Editing a minibinder against a bacterial hemerythrin-like protein

The starting design is a 75-residue minibinder, two helices joined by a short loop, resting against a largely helical surface of a bacterial hemerythrin-like domain-containing protein. All structures and binding outcomes here are computed predictions, with no measurements behind them.

Target sequence: MEEIYWTSDLSVGIGLIDTQHKMLIQRLNDLKSAMAKQQGPASVSSTLSFLVDYTDFHFATEEKHMADNDYQDFEAHQKQHAEFKRILSDIEEEFEEEGATQALADSIDSLLVGWLFKHIKSVDVAFGNFLKDNRIALAEKD

Starting binder sequence: SDADAEAVRREFRREMRPLKAEKRELKRQAKETDDYLEGMDLMAQVYEVEMQILPVQEAFEEAMYILYLLAVAAQ

A model of the two together, with the target as the first chain:
């Protein structure tokens, strides 16, 4: 199974956001690995659970900054975040009902390639440019 | 047996309850803070709790599978 890597093409120009994106991508790879290696339902469940938790945290980080800075595209961005979280919720339900099936693995792949990367490269980059253009600093790890 | 399975489930719940409560509280704090470095540190703590949850879940699944094998062997 092919792993997906964060590359500079995915940078939004803000270190905090880039770090969170790297973490999201790693968590998706962990889930794909757990599914592909048949590591058992506990391992798949744990990996999926943390991906869901980190996604929620990451989107909340972005949304709070968009709201605090009156970002003009906040509502449209928030709608995309809600759709992604609904897809994750559906994946969670499918796993609980059917287990680690190939259909579930295919759904997870589609999420990585089709949705998350498109979201980062288009909408998150636009938000990053907004922050830079307005000289808005986010806290960064030293 | 049914009694053995219930004992396994009871031990699992006893071990899991405080871990899930801790995870829930850390997630809440991570989303509420305005300090993004603190939020990321809290999510690292969520991950550490998840790493404590995983072996408890694995032990539960192993115990239940052993009970299944014993039931099959008794046929």
């Amino acid at each position: 199974m092919e792993e997906i890597y964060w590359t500079s093409d995915l940078s939004v120009g803000i270190g905090l956001i880039d770090t969170q994106h790297k973490m999201l991508i790693q968590r998706l790879n962990d889930l794909k690995s757990a599914m592909a290696k048949q590591q058992g339902p506990a391992s798949v469940s744990s990996t999926l659970s943390f991906l869901v938790d980190y996604t929620d945290f990451h989107f909340a980080t972005e949304e709070k900054h968009m709201a605090d800075n009156d970002y003009q595209d906040f509502e449209a961005h928030q709608k995309q975040h809600a759709e992604f979280k609904r897809i994750l919720s559906d994946i969670e339900e499918e796993f609980e009902e059917e287990g680690a099936t190939q259909a579930l693995a295919d759904s997870i792949d589609s999420l990585l390639v089709g949705w998350l990367f498109k979201h980062i490269k288009s909408v998150d980059v636009a938000f990053g440019n907004f922050l830079k253009d307005n000289r808005i600093a986010l806290a960064e790890k030293d | 047996s049914d009694a053995d399975a219930e004992a396994v489930r009871r031990e699992f719940r006893r071990e899991m309850r405080p871990l899930k409560a801790e995870k829930r509280e850390l997630k809440r704090q991570a989303k509420e803070t305005d300090d993004y470095l603190e939020g990321m540190d809290l999510m690292a703590q969520v991950y550490e709790v998840e790493m404590q949850i995983l072996p408890v879940q694995e032990a539960f699944e192993e115990a239940m599978y052993i009970l299944y094998l014993l039931a099959v062997a008794a046929q």

On the binder's first helix, K23 and K27 form salt bridges with target D53, and K31 forms one with target D56. In the loop, binder D34 pairs with target K64. The second helix lays Y36, M40, M43, V46 and Y47 across a hydrophobic stretch that includes target L16, F57, Y54 and F50, then continues past target S46 to A42 and P41. Every edit is made to the binder, and this design is the first running best.

Is K23L with L37R and E58K an upgrade over the running best for binding?

Prediction: No, it's a large downgrade. Binder K23 gives up its hydrogen bond to target S49 and its salt bridge with target D53, neither of which a leucine side chain can make. On the second helix, R37 only grazes target K141, and K58 only grazes target A42 and S43. The lost polar contacts are a plausible cause, though the three edits share the result. None is kept.

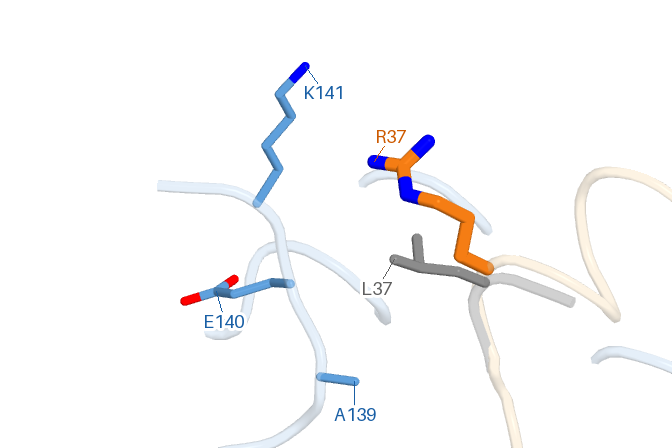
L37R is shown with the old side chain in gray, the new one in orange, and target A139, E140 and K141 in blue. The close-ups each come from a single predicted structure, whose polar contacts are dashed; the description keeps to bonds found in a majority of the models.

Do A30F, M43L and E50Y together impair binding to the target?

Prediction: Yes, binding is severely impaired. Beforehand, binder A30 sits against target F57, binder M43 against target D53, Y54 and F57, and binder E50 hydrogen-bonds to target S46. The variant cannot be placed reliably, so its contacts are unknown. Two added aromatic rings may crowd the interface, but no edit can be singled out. The starting design stays.

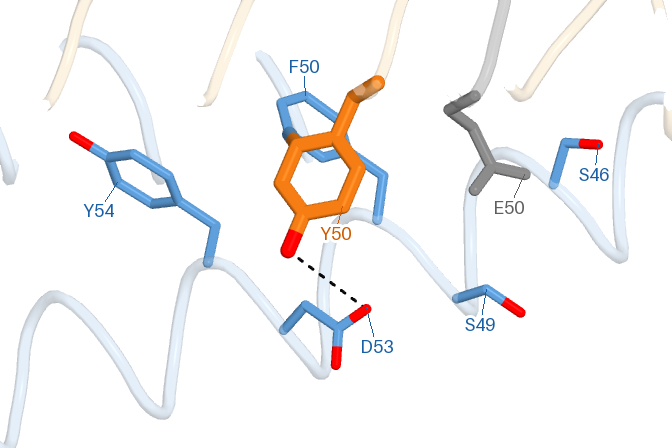
E50Y is shown with target S46, S49, F50, D53 and Y54.

Is E61N harmful or helpful?

Prediction: Neither, apparently. Binder E61, far along the second helix, rests on target P41 and A42 and hydrogen-bonds to the latter's backbone. The shorter asparagine merely brushes both, which suggests that this outlying contact contributes little. The edit is not kept.

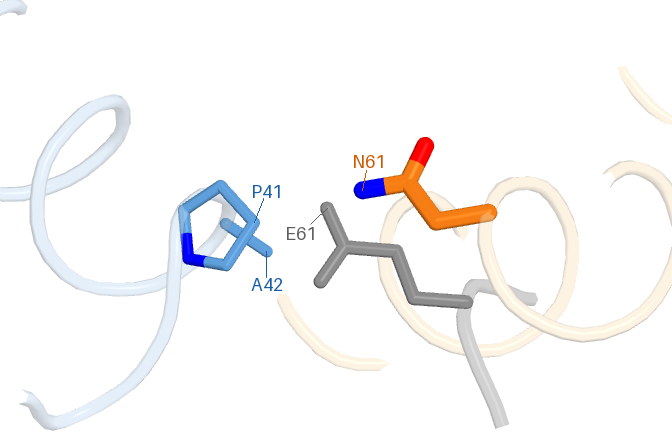
E61N is shown with target P41 and A42.

Which word fits the Y47K variant's binding: stronger or weaker?

Prediction: Weaker, by a wide margin. Binder Y47, on the second helix, lies against target F50, and with lysine there the binder has no dependable placement. Trading a broad aromatic ring for a flexible, charged chain probably removes important hydrophobic packing. Tyrosine stays.

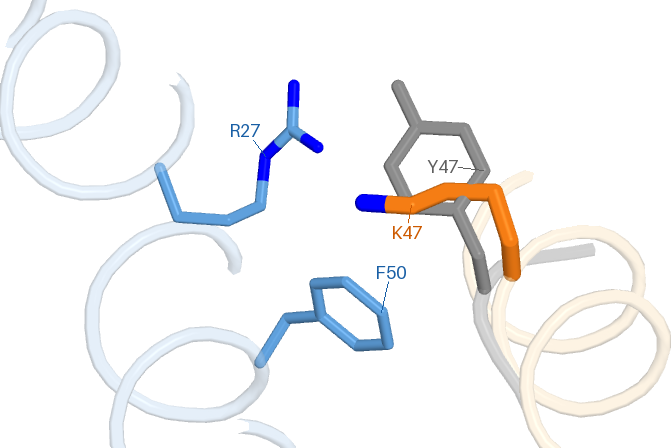
Y47K is shown with target R27 and F50, the variant laid onto the earlier design's pose.

Is T33Y with Y36W and M51L an upgrade over the running best?

Prediction: No, it's a downgrade. At the start of the second helix, W36 keeps the tyrosine's contact with target L16 but exchanges target T61 for L138. Binder positions 33, in the loop, and 51, on the second helix, lose faint contacts with target K64 and S46 respectively. The larger rings seem to buy little, although the cost cannot be divided among the edits. All are dropped.

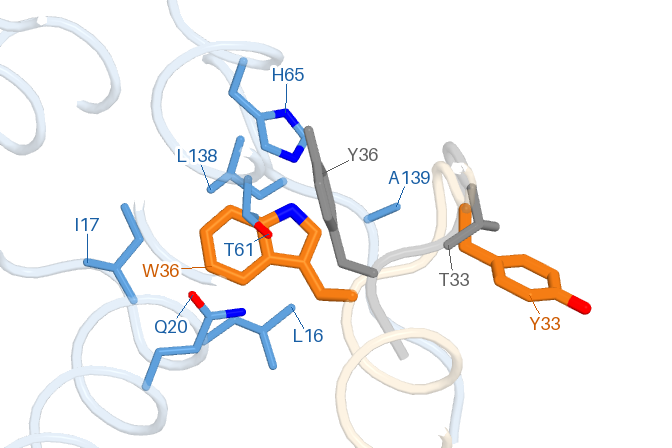
Y36W and T33Y are shown with target residues including L16, T61, H65 and L138.

Does K23N impair binding to the target?

Prediction: Yes, binding is impaired. Asparagine is polar but short and uncharged, and it holds neither target S49 nor D53. Leucine loses the same contacts, and here the edit stands alone, so lysine's reach and charge appear to matter on the first helix. Binder K23 stays.

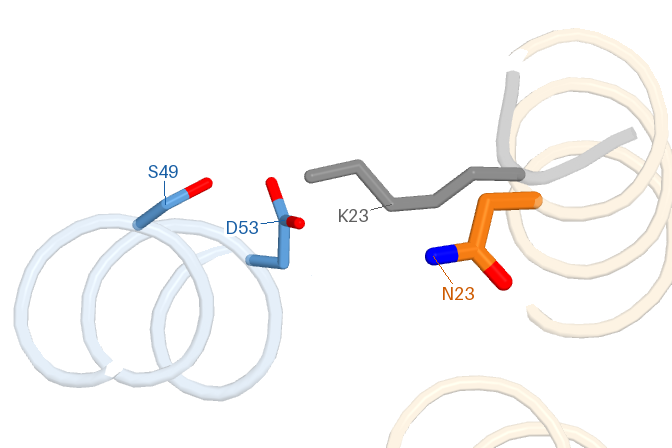
K23N is shown with target S49 and D53.

Are E50Q, Q57S and E58Q together harmful or helpful?

Prediction: Helpful, apparently. All three lie on the second helix. Binder Q50 keeps the glutamate's hydrogen bond and packing with target S46, without placing a negative charge near target D53. Binder S57 touches target A42 more lightly than the glutamine it replaces, and binder position 58 still just skims that alanine. Shedding negative charge may help, but no edit can claim the credit alone. This variant becomes the running best.

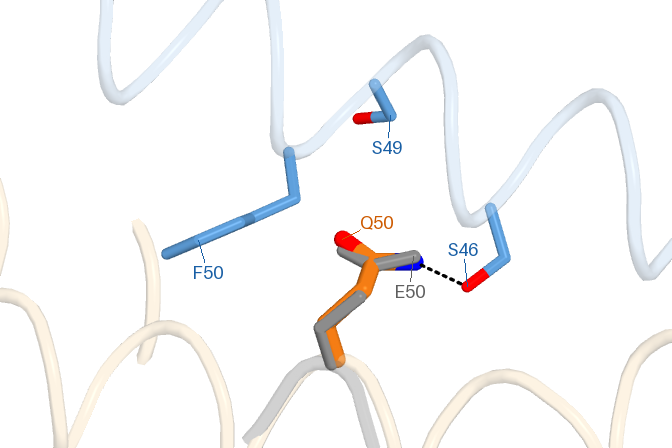
E50Q is shown with target S46, S49 and F50.

Is the Y36D variant's binding stronger or weaker?

Prediction: Stronger. In the running best, binder Y36 contacts target L16, T61, K64, H65 and A139, with a hydrogen bond to the histidine. Aspartate retains target L16 and H65, hydrogen bond included, and adds a salt bridge with target K64, which binder D34 gives up. Elsewhere, binder L37 gains target A139 and binder Y47 gains target R27, while binder K31 and M40 lose target A60 and T19 respectively. A compact acid seems to suit the neighboring lysine and histidine better than a large ring does. The edit is carried forward.

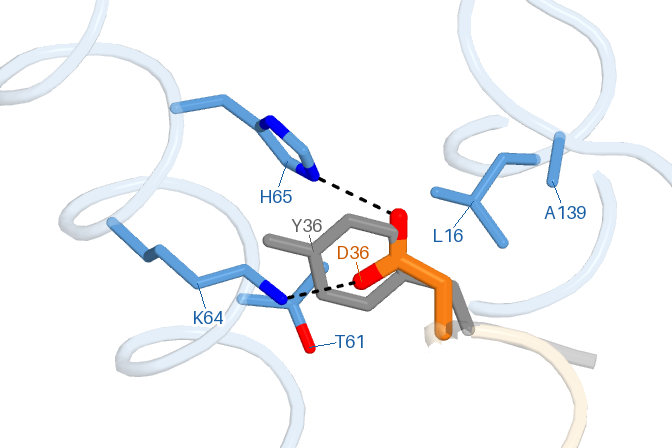
Y36D is shown with target L16, T61, K64, H65 and A139.

Is E32D with Q45E and E62R an upgrade over the running best?

Prediction: No, it's a sideways move. Binder position 32 on the first helix and positions 45 and 62 on the second make no lasting target contact before or after, which probably explains why even a charge reversal is tolerated. The edits are set aside.

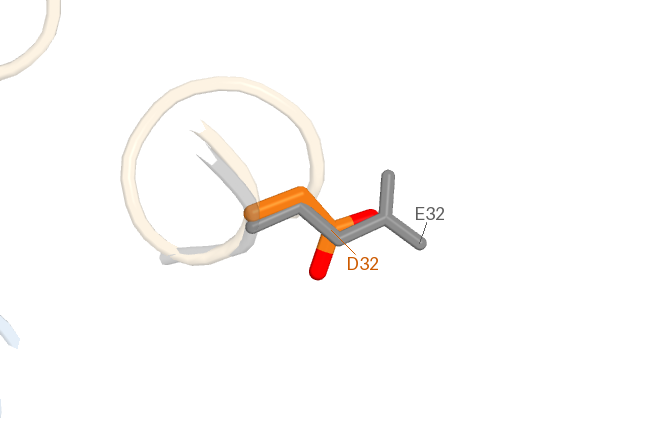
E32D is shown, with no target residue close enough to draw.

Does F12N impair binding to the target?

Prediction: No; binding is left intact. Neither phenylalanine nor asparagine engages the target from this early part of the first helix, so losing the ring appears to cost the interface nothing. The running best is unchanged.

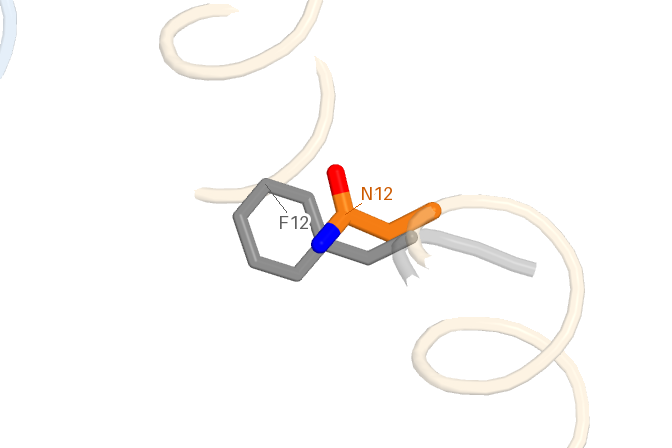
F12N is shown, with no target residue in drawing range.

Is R24A harmful or helpful?

Prediction: Neither, apparently. Binder R24 directly follows K23, yet neither it nor the alanine holds on to the target. Successive helix residues point in different directions, so a useful lysine can have a dispensable neighbor. The edit is not adopted.

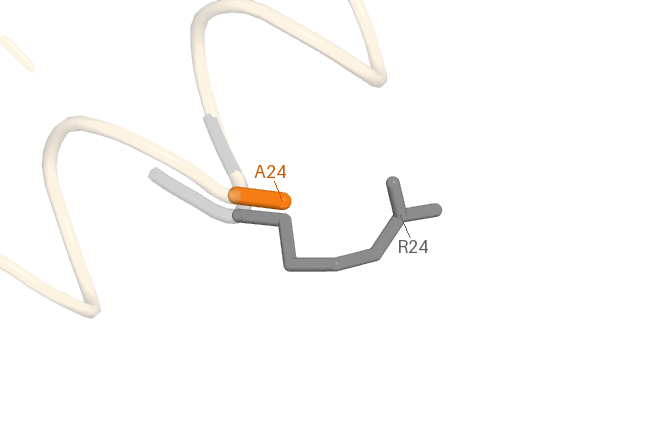
R24A is shown, with no target residue near enough to include.

Does L70R make binding stronger or weaker?

Prediction: Neither; about equal. Near the end of the binder's second helix, leucine has no stable target partner, and arginine finds none for its charge. The running best stands.

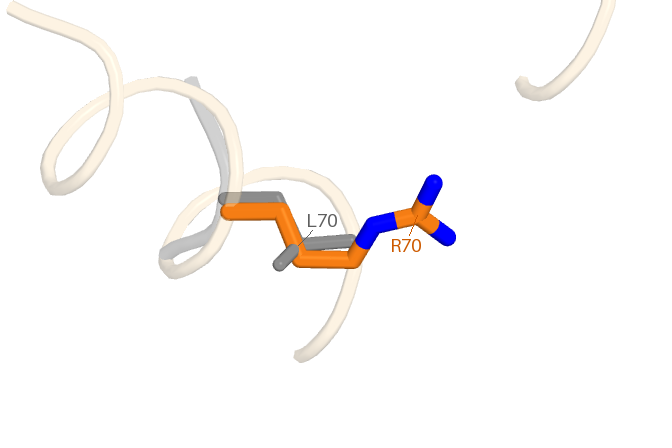
L70R is shown, with the target too distant to draw.

Is F12N with M16L and K20E an upgrade over the running best?

Prediction: No, it's a sideways move. None of these first-helix positions contacts the target steadily in either design. Farther along, however, binder K23 and K31 lose their salt bridges with target D53 and D56, and binder A30 loses its contact with target F57. The contacts do not explain why those losses are tolerated. The edits are not kept.

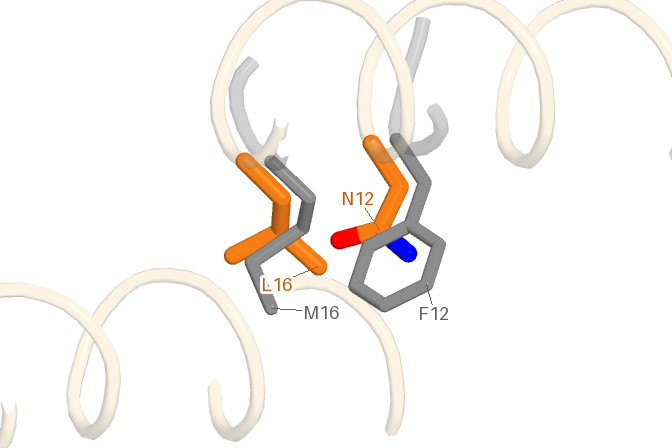
F12N and M16L are shown, with no target residue close enough to draw.

Does L37M impair binding to the target?

Prediction: No; binding is left intact. Binder L37, early in the second helix, lies along the target loop residues A139, E140 and K141. Methionine retains only the last of these, and binder Y47 loses target R27. These contacts seem forgiving, but leucine stays.

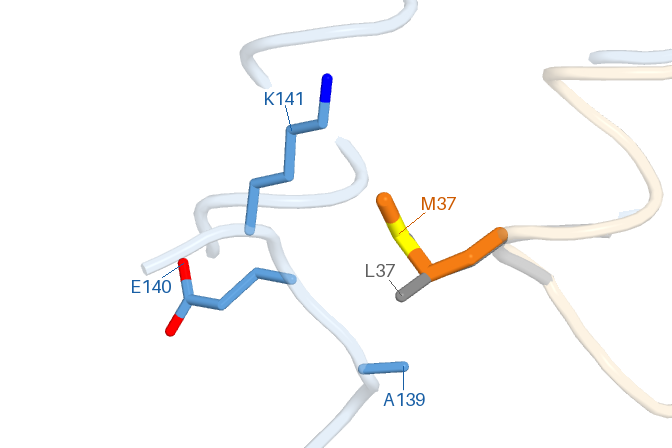
L37M is shown with target A139, E140 and K141.

Is Q50E harmful or helpful?

Prediction: Neither, apparently. The restored glutamate touches and hydrogen-bonds to target S46 as glutamine does, while binder K31 loses its salt bridge with target D56. Since this reversal has no clear cost here, it cautions against crediting the earlier three-edit gain to E50Q alone. Glutamine stays.

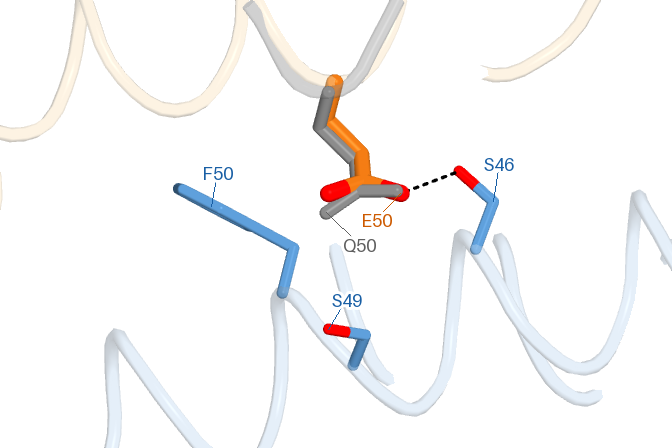
Q50E is shown with target S46, S49 and F50.

Which word fits the D34E variant's binding: stronger or weaker?

Prediction: Neither; about equal. In the binder's loop, D34 by now only brushes target K64. Glutamate gains a backbone hydrogen bond with that lysine but brings its negative charge near target D68, and the two effects may cancel. The edit is left out.

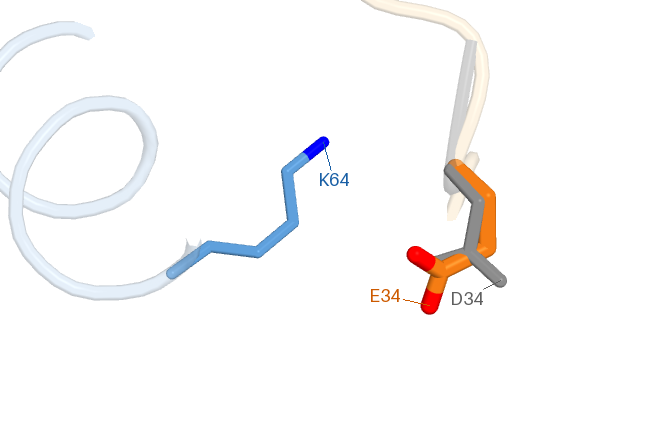
D34E is shown with target K64.

The best design overall carries Y36D, E50Q, Q57S and E58Q. It is predicted to bind far better than the starting design, with a confidently modelled interface.

Final binder sequence: SDADAEAVRREFRREMRPLKAEKRELKRQAKETDDDLEGMDLMAQVYEVQMQILPVSQAFEEAMYILYLLAVAAQ

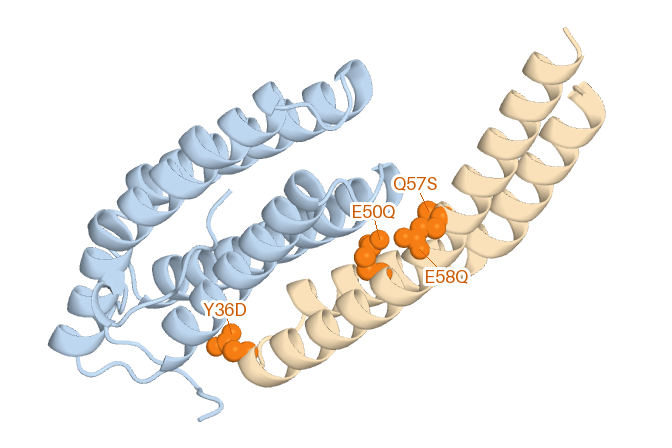
The whole final complex is shown with the target in pale blue, the binder in pale orange, and the side chains that differ from the start as orange spheres.

So what does this target want from a binder? The predictions favor a hydrophobic center flanked by complementary charges. In the center, binder A30, M40, M43, V46 and Y47 cover target L16, F50, Y54 and F57. The aromatic ring at binder position 47 has the clearest support, while M40 and V46 are untested. On the first helix, long positive side chains at 23, 27 and 31 face target D53 and D56, with direct evidence for lysine at 23. At binder position 36, the predictions favor a small acid that meets target K64 and H65. At binder position 50, either glutamine or glutamate supplies the hydrogen bond to target S46, and Q50, S57 and Q58 are supported only as a group.

The predictions argue against leucine or asparagine at binder position 23, against lysine at 47, and against the combinations that put bulkier aromatics at 30 and 50 or at 33 and 36. Edits confined to positions that do not contact the target leave predicted binding about where it is.